Scientist: The target is the ribosomal silencing factor RsfS from Helicobacter, with this sequence: MQENRQEAIEVICQIIEDKKGEDIEIFNLKDTDYFVDFVVIATALIDRHAMALLEELKKQLKAKGESFFHIDEENPDWIVIDLGDIIVHLFTENQRKKFNLEEFLQKLLQEKERKDKNV

The starting design is a 64-residue minibinder: NKKKKRMEKFEKSKEKNIEYFEELESNIDQLYMVVKIMRQILYYVNDEELEKELEKIEKKIKKQ

Here is the predicted structure of the unmutated complex.
Amino acid sequence: MQENRQEAIEVICQIIEDKKGEDIEIFNLKDTDYFVDFVVIATALIDRHAMALLEELKKQLKAKGESFFHIDEENPDWIVIDLGDIIVHLFTENQRKKFNLEEFLQKLLQEKERKDKNV
Amino acid sequence: NKKKKRMEKFEKSKEKNIEYFEELESNIDQLYMVVKIMRQILYYVNDEELEKELEKIEKKIKKQ
């Protein structure tokens, strides 16, 4: 079951790539203080493209046995797909730059690295 | 299961997570980001302290 998390992340990234999502970043937050183990961030071209990415992710991940905690698709310029231990964020480019979630997550990882070095 | 694991991970580091969110409250865009993240937590974690923090942030947004 735990090994399926790496497989699930690979499937998520492959789906996003196949459907022309861009700038995929993966954050392993397992040893940080964050509330989920993994975050995947990708860029969609426009709202309709973000919705198409979401629908393909739902279809293929459900077929592989994933269940969904919650999907926030109210605003297609920022979709949040919660699998429980993995959260996928789909942004349009402007929204990705505006909120800069990567910077926040990078700070969490930098704090993790500093703690590991000092211990 | 996954729900219990989510709860345990949040509870282990609750103060630190709230600290992270408080540091993000420097502008309105970051406040919206924090609200969206907190709502993801609260769908499956019942935590009064986090709910109170979310309410504070929503008040700040409303005053904008």

Where does it sit?

Colleague: Its two helices cover hydrophobic target residues, including F35, F69, W78, F99 and F104, alongside the acidic D33, D37, D72 and D82. All structures and binding effects here are computed, not measured in a laboratory.

Scientist: Take that design as the reference, meaning the best so far. What does the binder swap N17E do?

Colleague: It is expected to leave binding about the same. In helix 1, N17 hydrogen-bonds to the backbone of target D33, while glutamate only grazes target Y34 and F35. Binder V34 gains contact with target F104, but the reference stays.

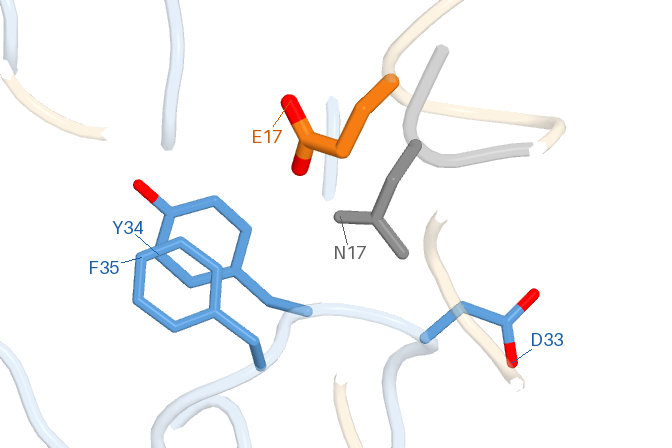
N17E beside target D33, Y34 and F35, with the old side chain gray, the new one orange and target residues blue. Each close-up shows one of several predicted models, with close polar atoms joined by dashes; the discussion ignores those that don't recur across predictions.

Scientist: And Y43V, in helix 2?

Colleague: That design is expected to be a comparable binder, so it isn't kept. Y43 rests against target H70 and hydrogen-bonds to it. Valine's placement is uncertain, but the result suggests the tyrosine is dispensable.

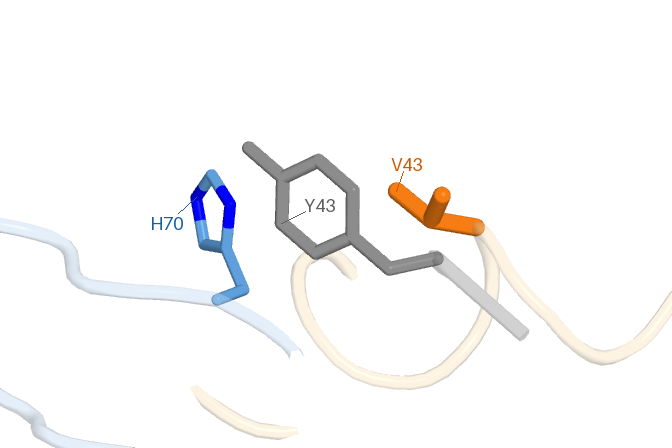
Y43V beside target H70.

Scientist: What about R6S/K9W/M33E?

Colleague: A weaker binder is expected. In the reference, binder R6 and K9 form salt bridges with target D82 and D37 respectively, while binder M33 nestles against target W78, F99 and L101. The new residues can't be placed reliably. Lost charge pairs or an acid among hydrophobic groups could hurt, but their effects aren't separable here.

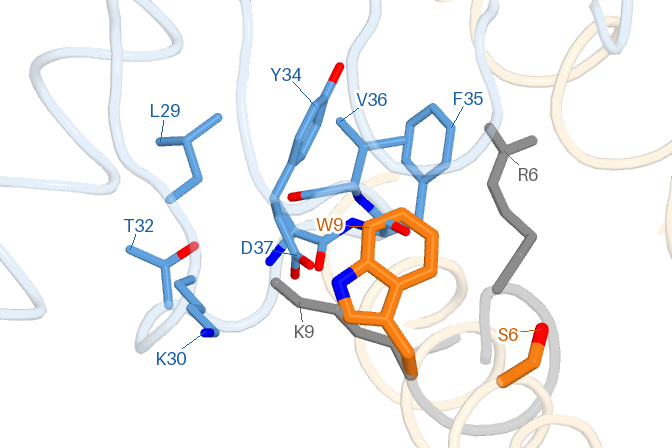
K9W and R6S, overlaid on the earlier pose, with target L29, K30, T32 and Y34 through D37.

Scientist: How does I37W fare?

Colleague: It is expected to be a weaker binder. I37, in helix 2, lies against target F35. Tryptophan's position is unresolved, so it is only an inference that its rings are too bulky.

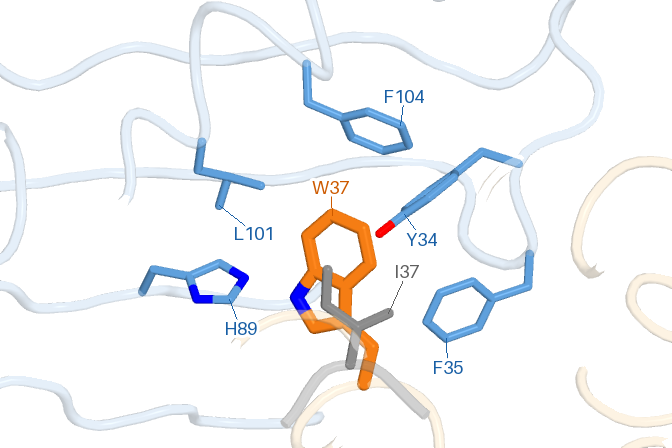
I37W among target Y34, F35, H89, L101 and F104.

Scientist: And K2R, at the start of helix 1?

Colleague: No real change in binding is expected, and the reference stands. K2 pairs with target E66, touches target F69 and hydrogen-bonds to the backbone of target L83. Arginine preserves the charge, though its contacts are uncertain.

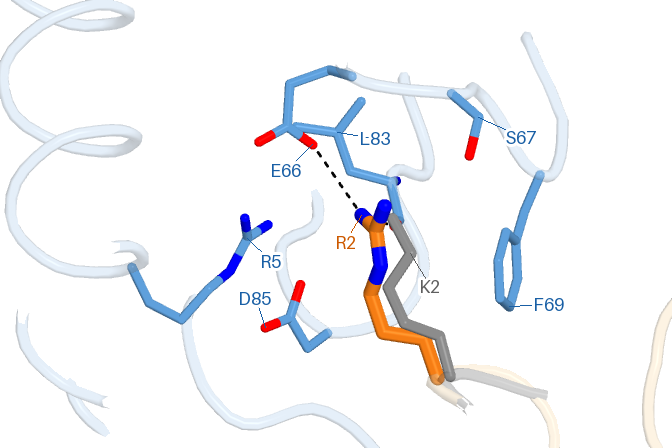
K2R near target R5, E66, S67, F69 and L83.

Scientist: What does L24H do in the binder's loop?

Colleague: The design is expected to bind about as well, so leucine stays. L24 contacts target F104, whereas histidine merely brushes target K107. Binder K12 and S13 also make new contacts around target D33, perhaps offsetting the loss.

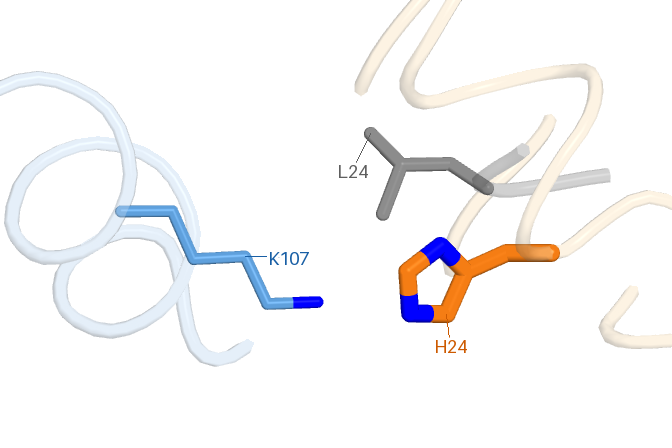
L24H beside target K107, with the old binder overlaid on the new pose.

Scientist: What about M33W, in helix 2?

Colleague: That is expected to make a weaker binder. Methionine's flexible chain fits against target W78, F99 and L101. Tryptophan has no dependable placement, but being hydrophobic seems insufficient here, and shape probably matters too.

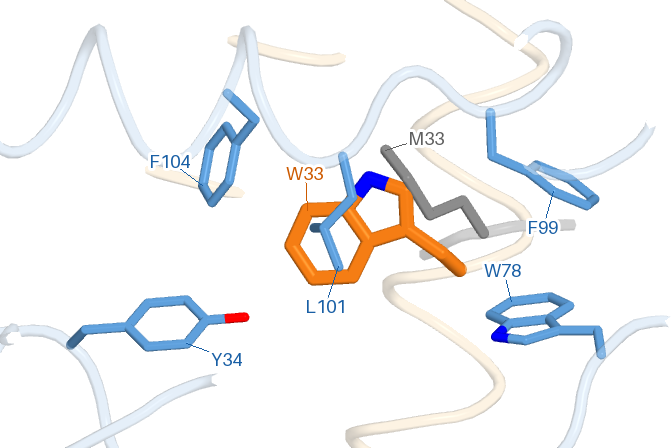
M33W among target Y34, W78, F99, L101 and F104.

Scientist: And R6E?

Colleague: The expectation is a weaker binder. Besides pairing with target D82, R6 lies against target F35, F69 and G84 and hydrogen-bonds to that glycine's backbone. Glutamate's contacts are unclear, but it cannot donate that bond and may repel the aspartate.

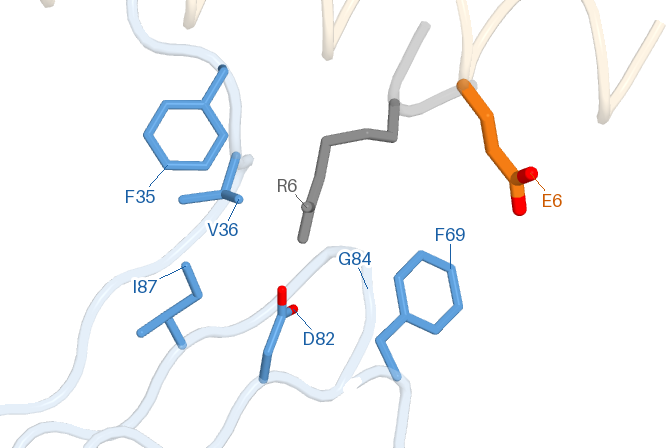
R6E, overlaid on the earlier pose, near target F35, F69, D82 and G84.

Scientist: How does K3P/D29E/M33I compare?

Colleague: It is expected to be a weaker binder. Binder K3 touches target F69, binder D29 forms a salt bridge with target K98, and binder M33 meets the patch around target W78. None of the replacements is placed with confidence. Proline might disturb helix 1, or branched isoleucine might fit poorly, but no single swap can be blamed.

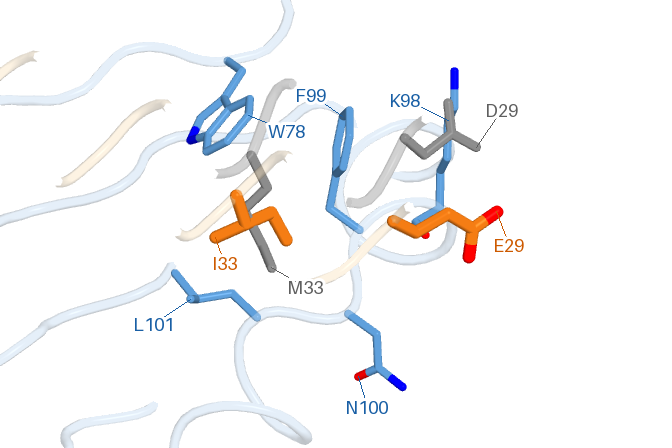
M33I and D29E with target W78, K98, F99, N100 and L101.

Scientist: What does N17L do?

Colleague: This design is expected to be a much stronger binder and becomes the reference. Asparagine's backbone hydrogen bond gives way to leucine packing against target D33, Y34 and F35. Since glutamate made little difference here, the gain probably comes from putting a nonpolar side chain beside the aromatic rings. It comes despite binder K5 losing its salt bridge to target D37.

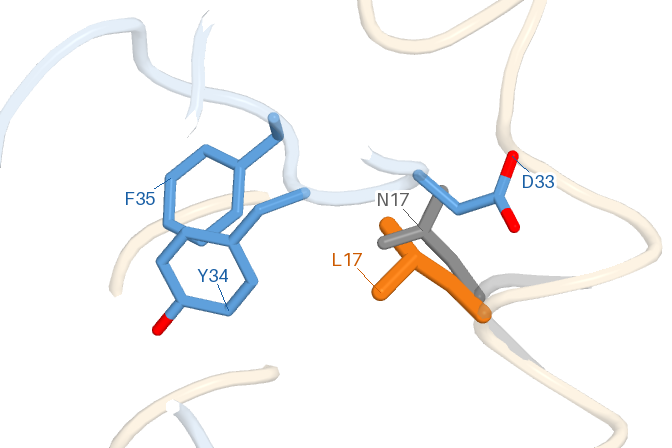
N17L beside target D33, Y34 and F35.

Scientist: With L17 carried forward, what about K36R?

Colleague: An equivalent binder is expected, and lysine stays. From helix 2, either residue pairs with target D72, leans on target W78 and hydrogen-bonds to its backbone. Both long, positive side chains apparently do the same job.

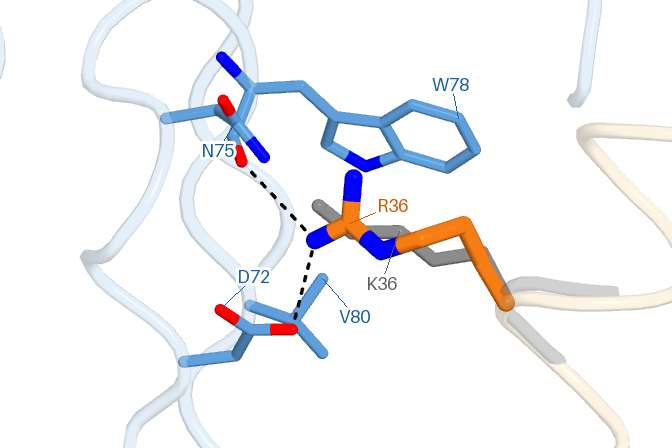
K36R near target D72, N75, W78 and V80.

Scientist: And Y44V, further along that helix?

Colleague: It is expected to be a stronger binder, making it the new reference. Both tyrosine and valine touch target F69, so that contact doesn't explain the gain. Changes elsewhere may contribute: binder K2 hydrogen-bonds to target S67 and no longer sits near the positive target R5, binder S13 bonds to the backbone of target Y34, and binder Y20 reaches target E111.

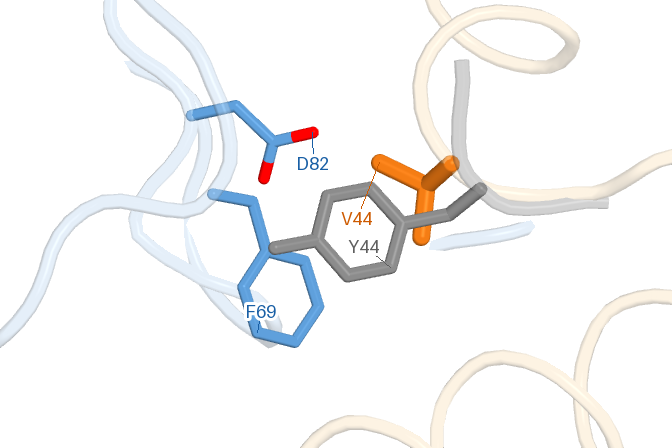
Y44V near target F69 and D82.

Scientist: What happens on adding K2R/S13G/Y43A?

Colleague: A stronger binder is expected, and all three swaps enter the reference. R2 keeps contacts with target S67, F69 and L83, though it approaches the like-charged target R5. G13 gives up serine's hydrogen bonds to the backbone of target D33 and Y34, and A43 still touches target H70. Meanwhile binder K9 gains hydrogen bonds to the backbone of target L29, T32 and Y34, and binder L17 loses target F35. The lysine's closer fit to that loop may help, but no one swap can take the credit.

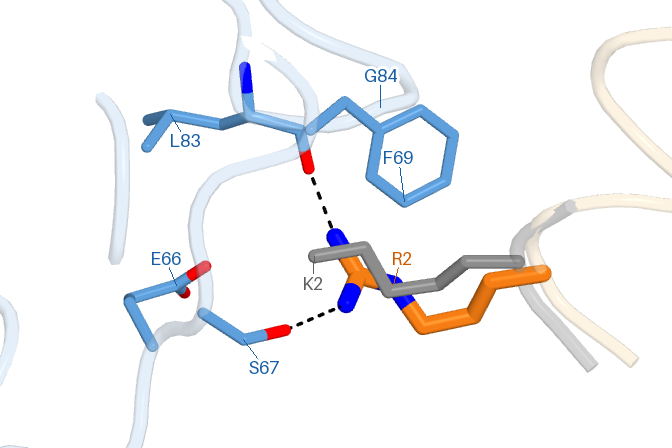
K2R with target E66, S67, F69, L83 and G84.

Scientist: How about R6Y?

Colleague: Binding is expected to hold level, so arginine remains. Tyrosine keeps the packing against target F35, F69 and G84 and trades the salt bridge to target D82 for a hydrogen bond, while binder K9 loses some backbone bonds. Taken with R6E, this suggests that packing and a hydrogen-bond donor can serve without a positive charge.

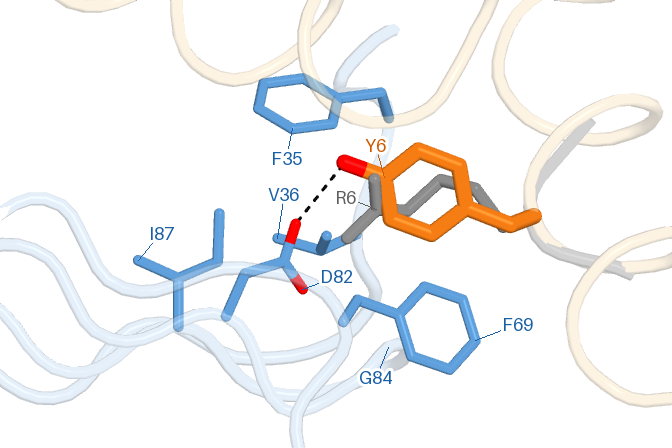
R6Y near target F35, F69, D82 and G84.

Scientist: And Y32Q, in helix 2?

Colleague: It is expected to be neither a stronger nor a weaker binder, and isn't kept. Y32 rests on target W78 and F99, while glutamine only skims target K98 and F99. The ring may add little, or a new salt bridge between binder R2 and target E66 may compensate.

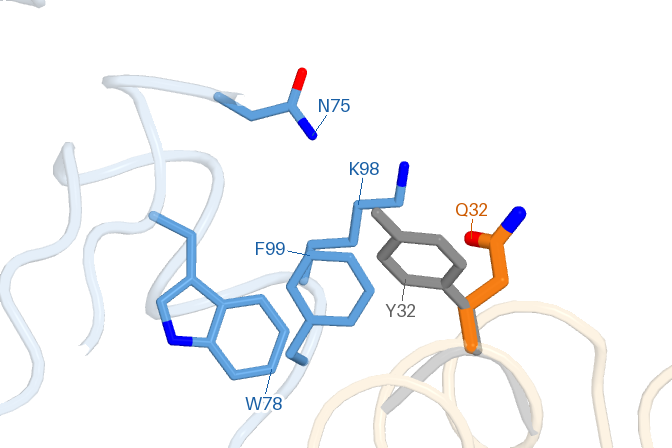
Y32Q near target N75, W78, K98 and F99.

Scientist: What does K5E do?

Colleague: A similar binder is expected, leaving the reference unchanged. By now K5, in helix 1, only brushes target M1, and glutamate makes no lasting target contact, which may be why reversing the charge is tolerated. Binder R2 exchanges its hydrogen bond to target S67 for a salt bridge with target E66.

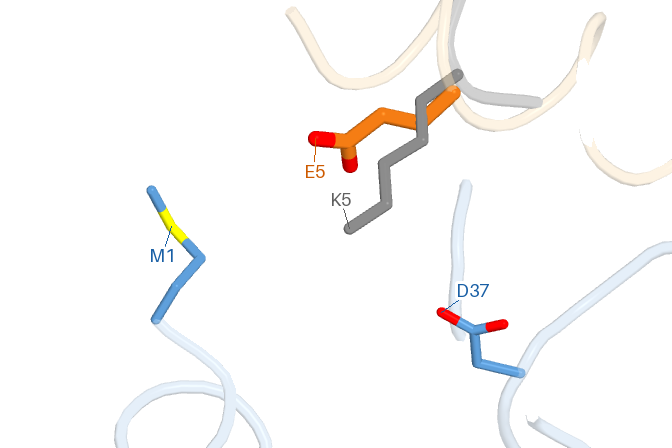
K5E with target M1 and D37.

Scientist: And K9E/Y32L/K36A?

Colleague: That design is expected to be a much weaker binder. E9 loses lysine's backbone hydrogen bonds and its salt bridge to target D37, only grazing target F35 and G84. L32 makes no consistent contact, and A36 still touches target W78 but loses the bond to its backbone and the pairing with target D72. The pose shifts, with new backbone bonds near target F99, N100 and K107 but lost contacts for binder R2 and R6. Removing lysines that face acids is a plausible cause, though none of these swaps is isolated.

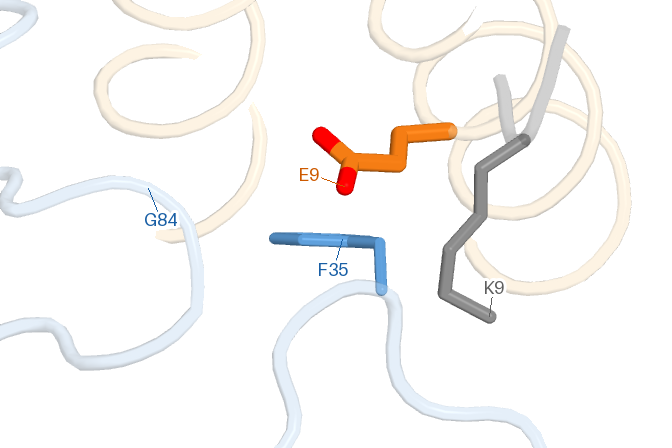
K9E near target F35 and G84, with the old binder overlaid on the new pose.

Scientist: Which design is best overall?

Colleague: The one carrying K2R/S13G/N17L/Y43A/Y44V, which is expected to be a much stronger binder than the start and has a confidently predicted interface. Its sequence is: NRKKKRMEKFEKGKEKLIEYFEELESNIDQLYMVVKIMRQILAVVNDEELEKELEKIEKKIKKQ

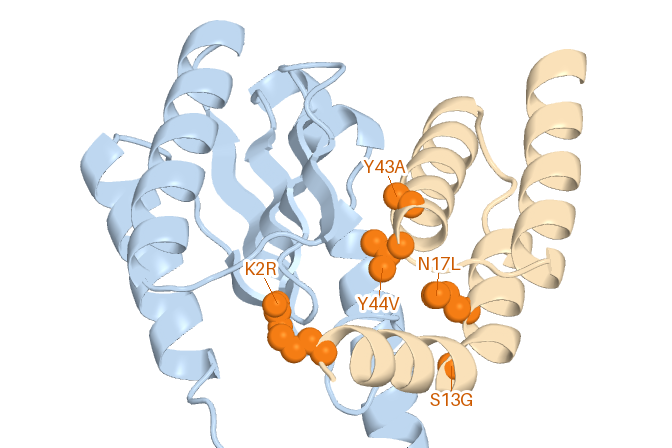
The final complex, with the target pale blue, the binder pale orange and side chains that differ from the start as orange spheres.

Scientist: So what does this target want from a binder?

Colleague: The predictions favor nonpolar side chains of moderate size against its aromatic residues. Leucine at binder position 17, finally resting on target Y34 and F104, gives the clearest gain. Binder M33 and I37 cover neighboring hydrophobic surface, and binder F10 and I41 meet target F35. Small residues suffice at binder positions 43 and 44, with valine favored over tyrosine at 44.

They also favor partners for the target's acids: binder R6 or Y6 for target D82, binder K9 for target D37 and the nearby backbone, and binder K36 or R36 for target D72. The need for those last two positions is inferred from contacts and combined swaps. Binder positions 5, 24 and 32 look more tolerant. The predictions argue against glutamate at binder position 6, tryptophan at 33 or 37, and, less certainly, removing the positive charges at 9 and 36 together.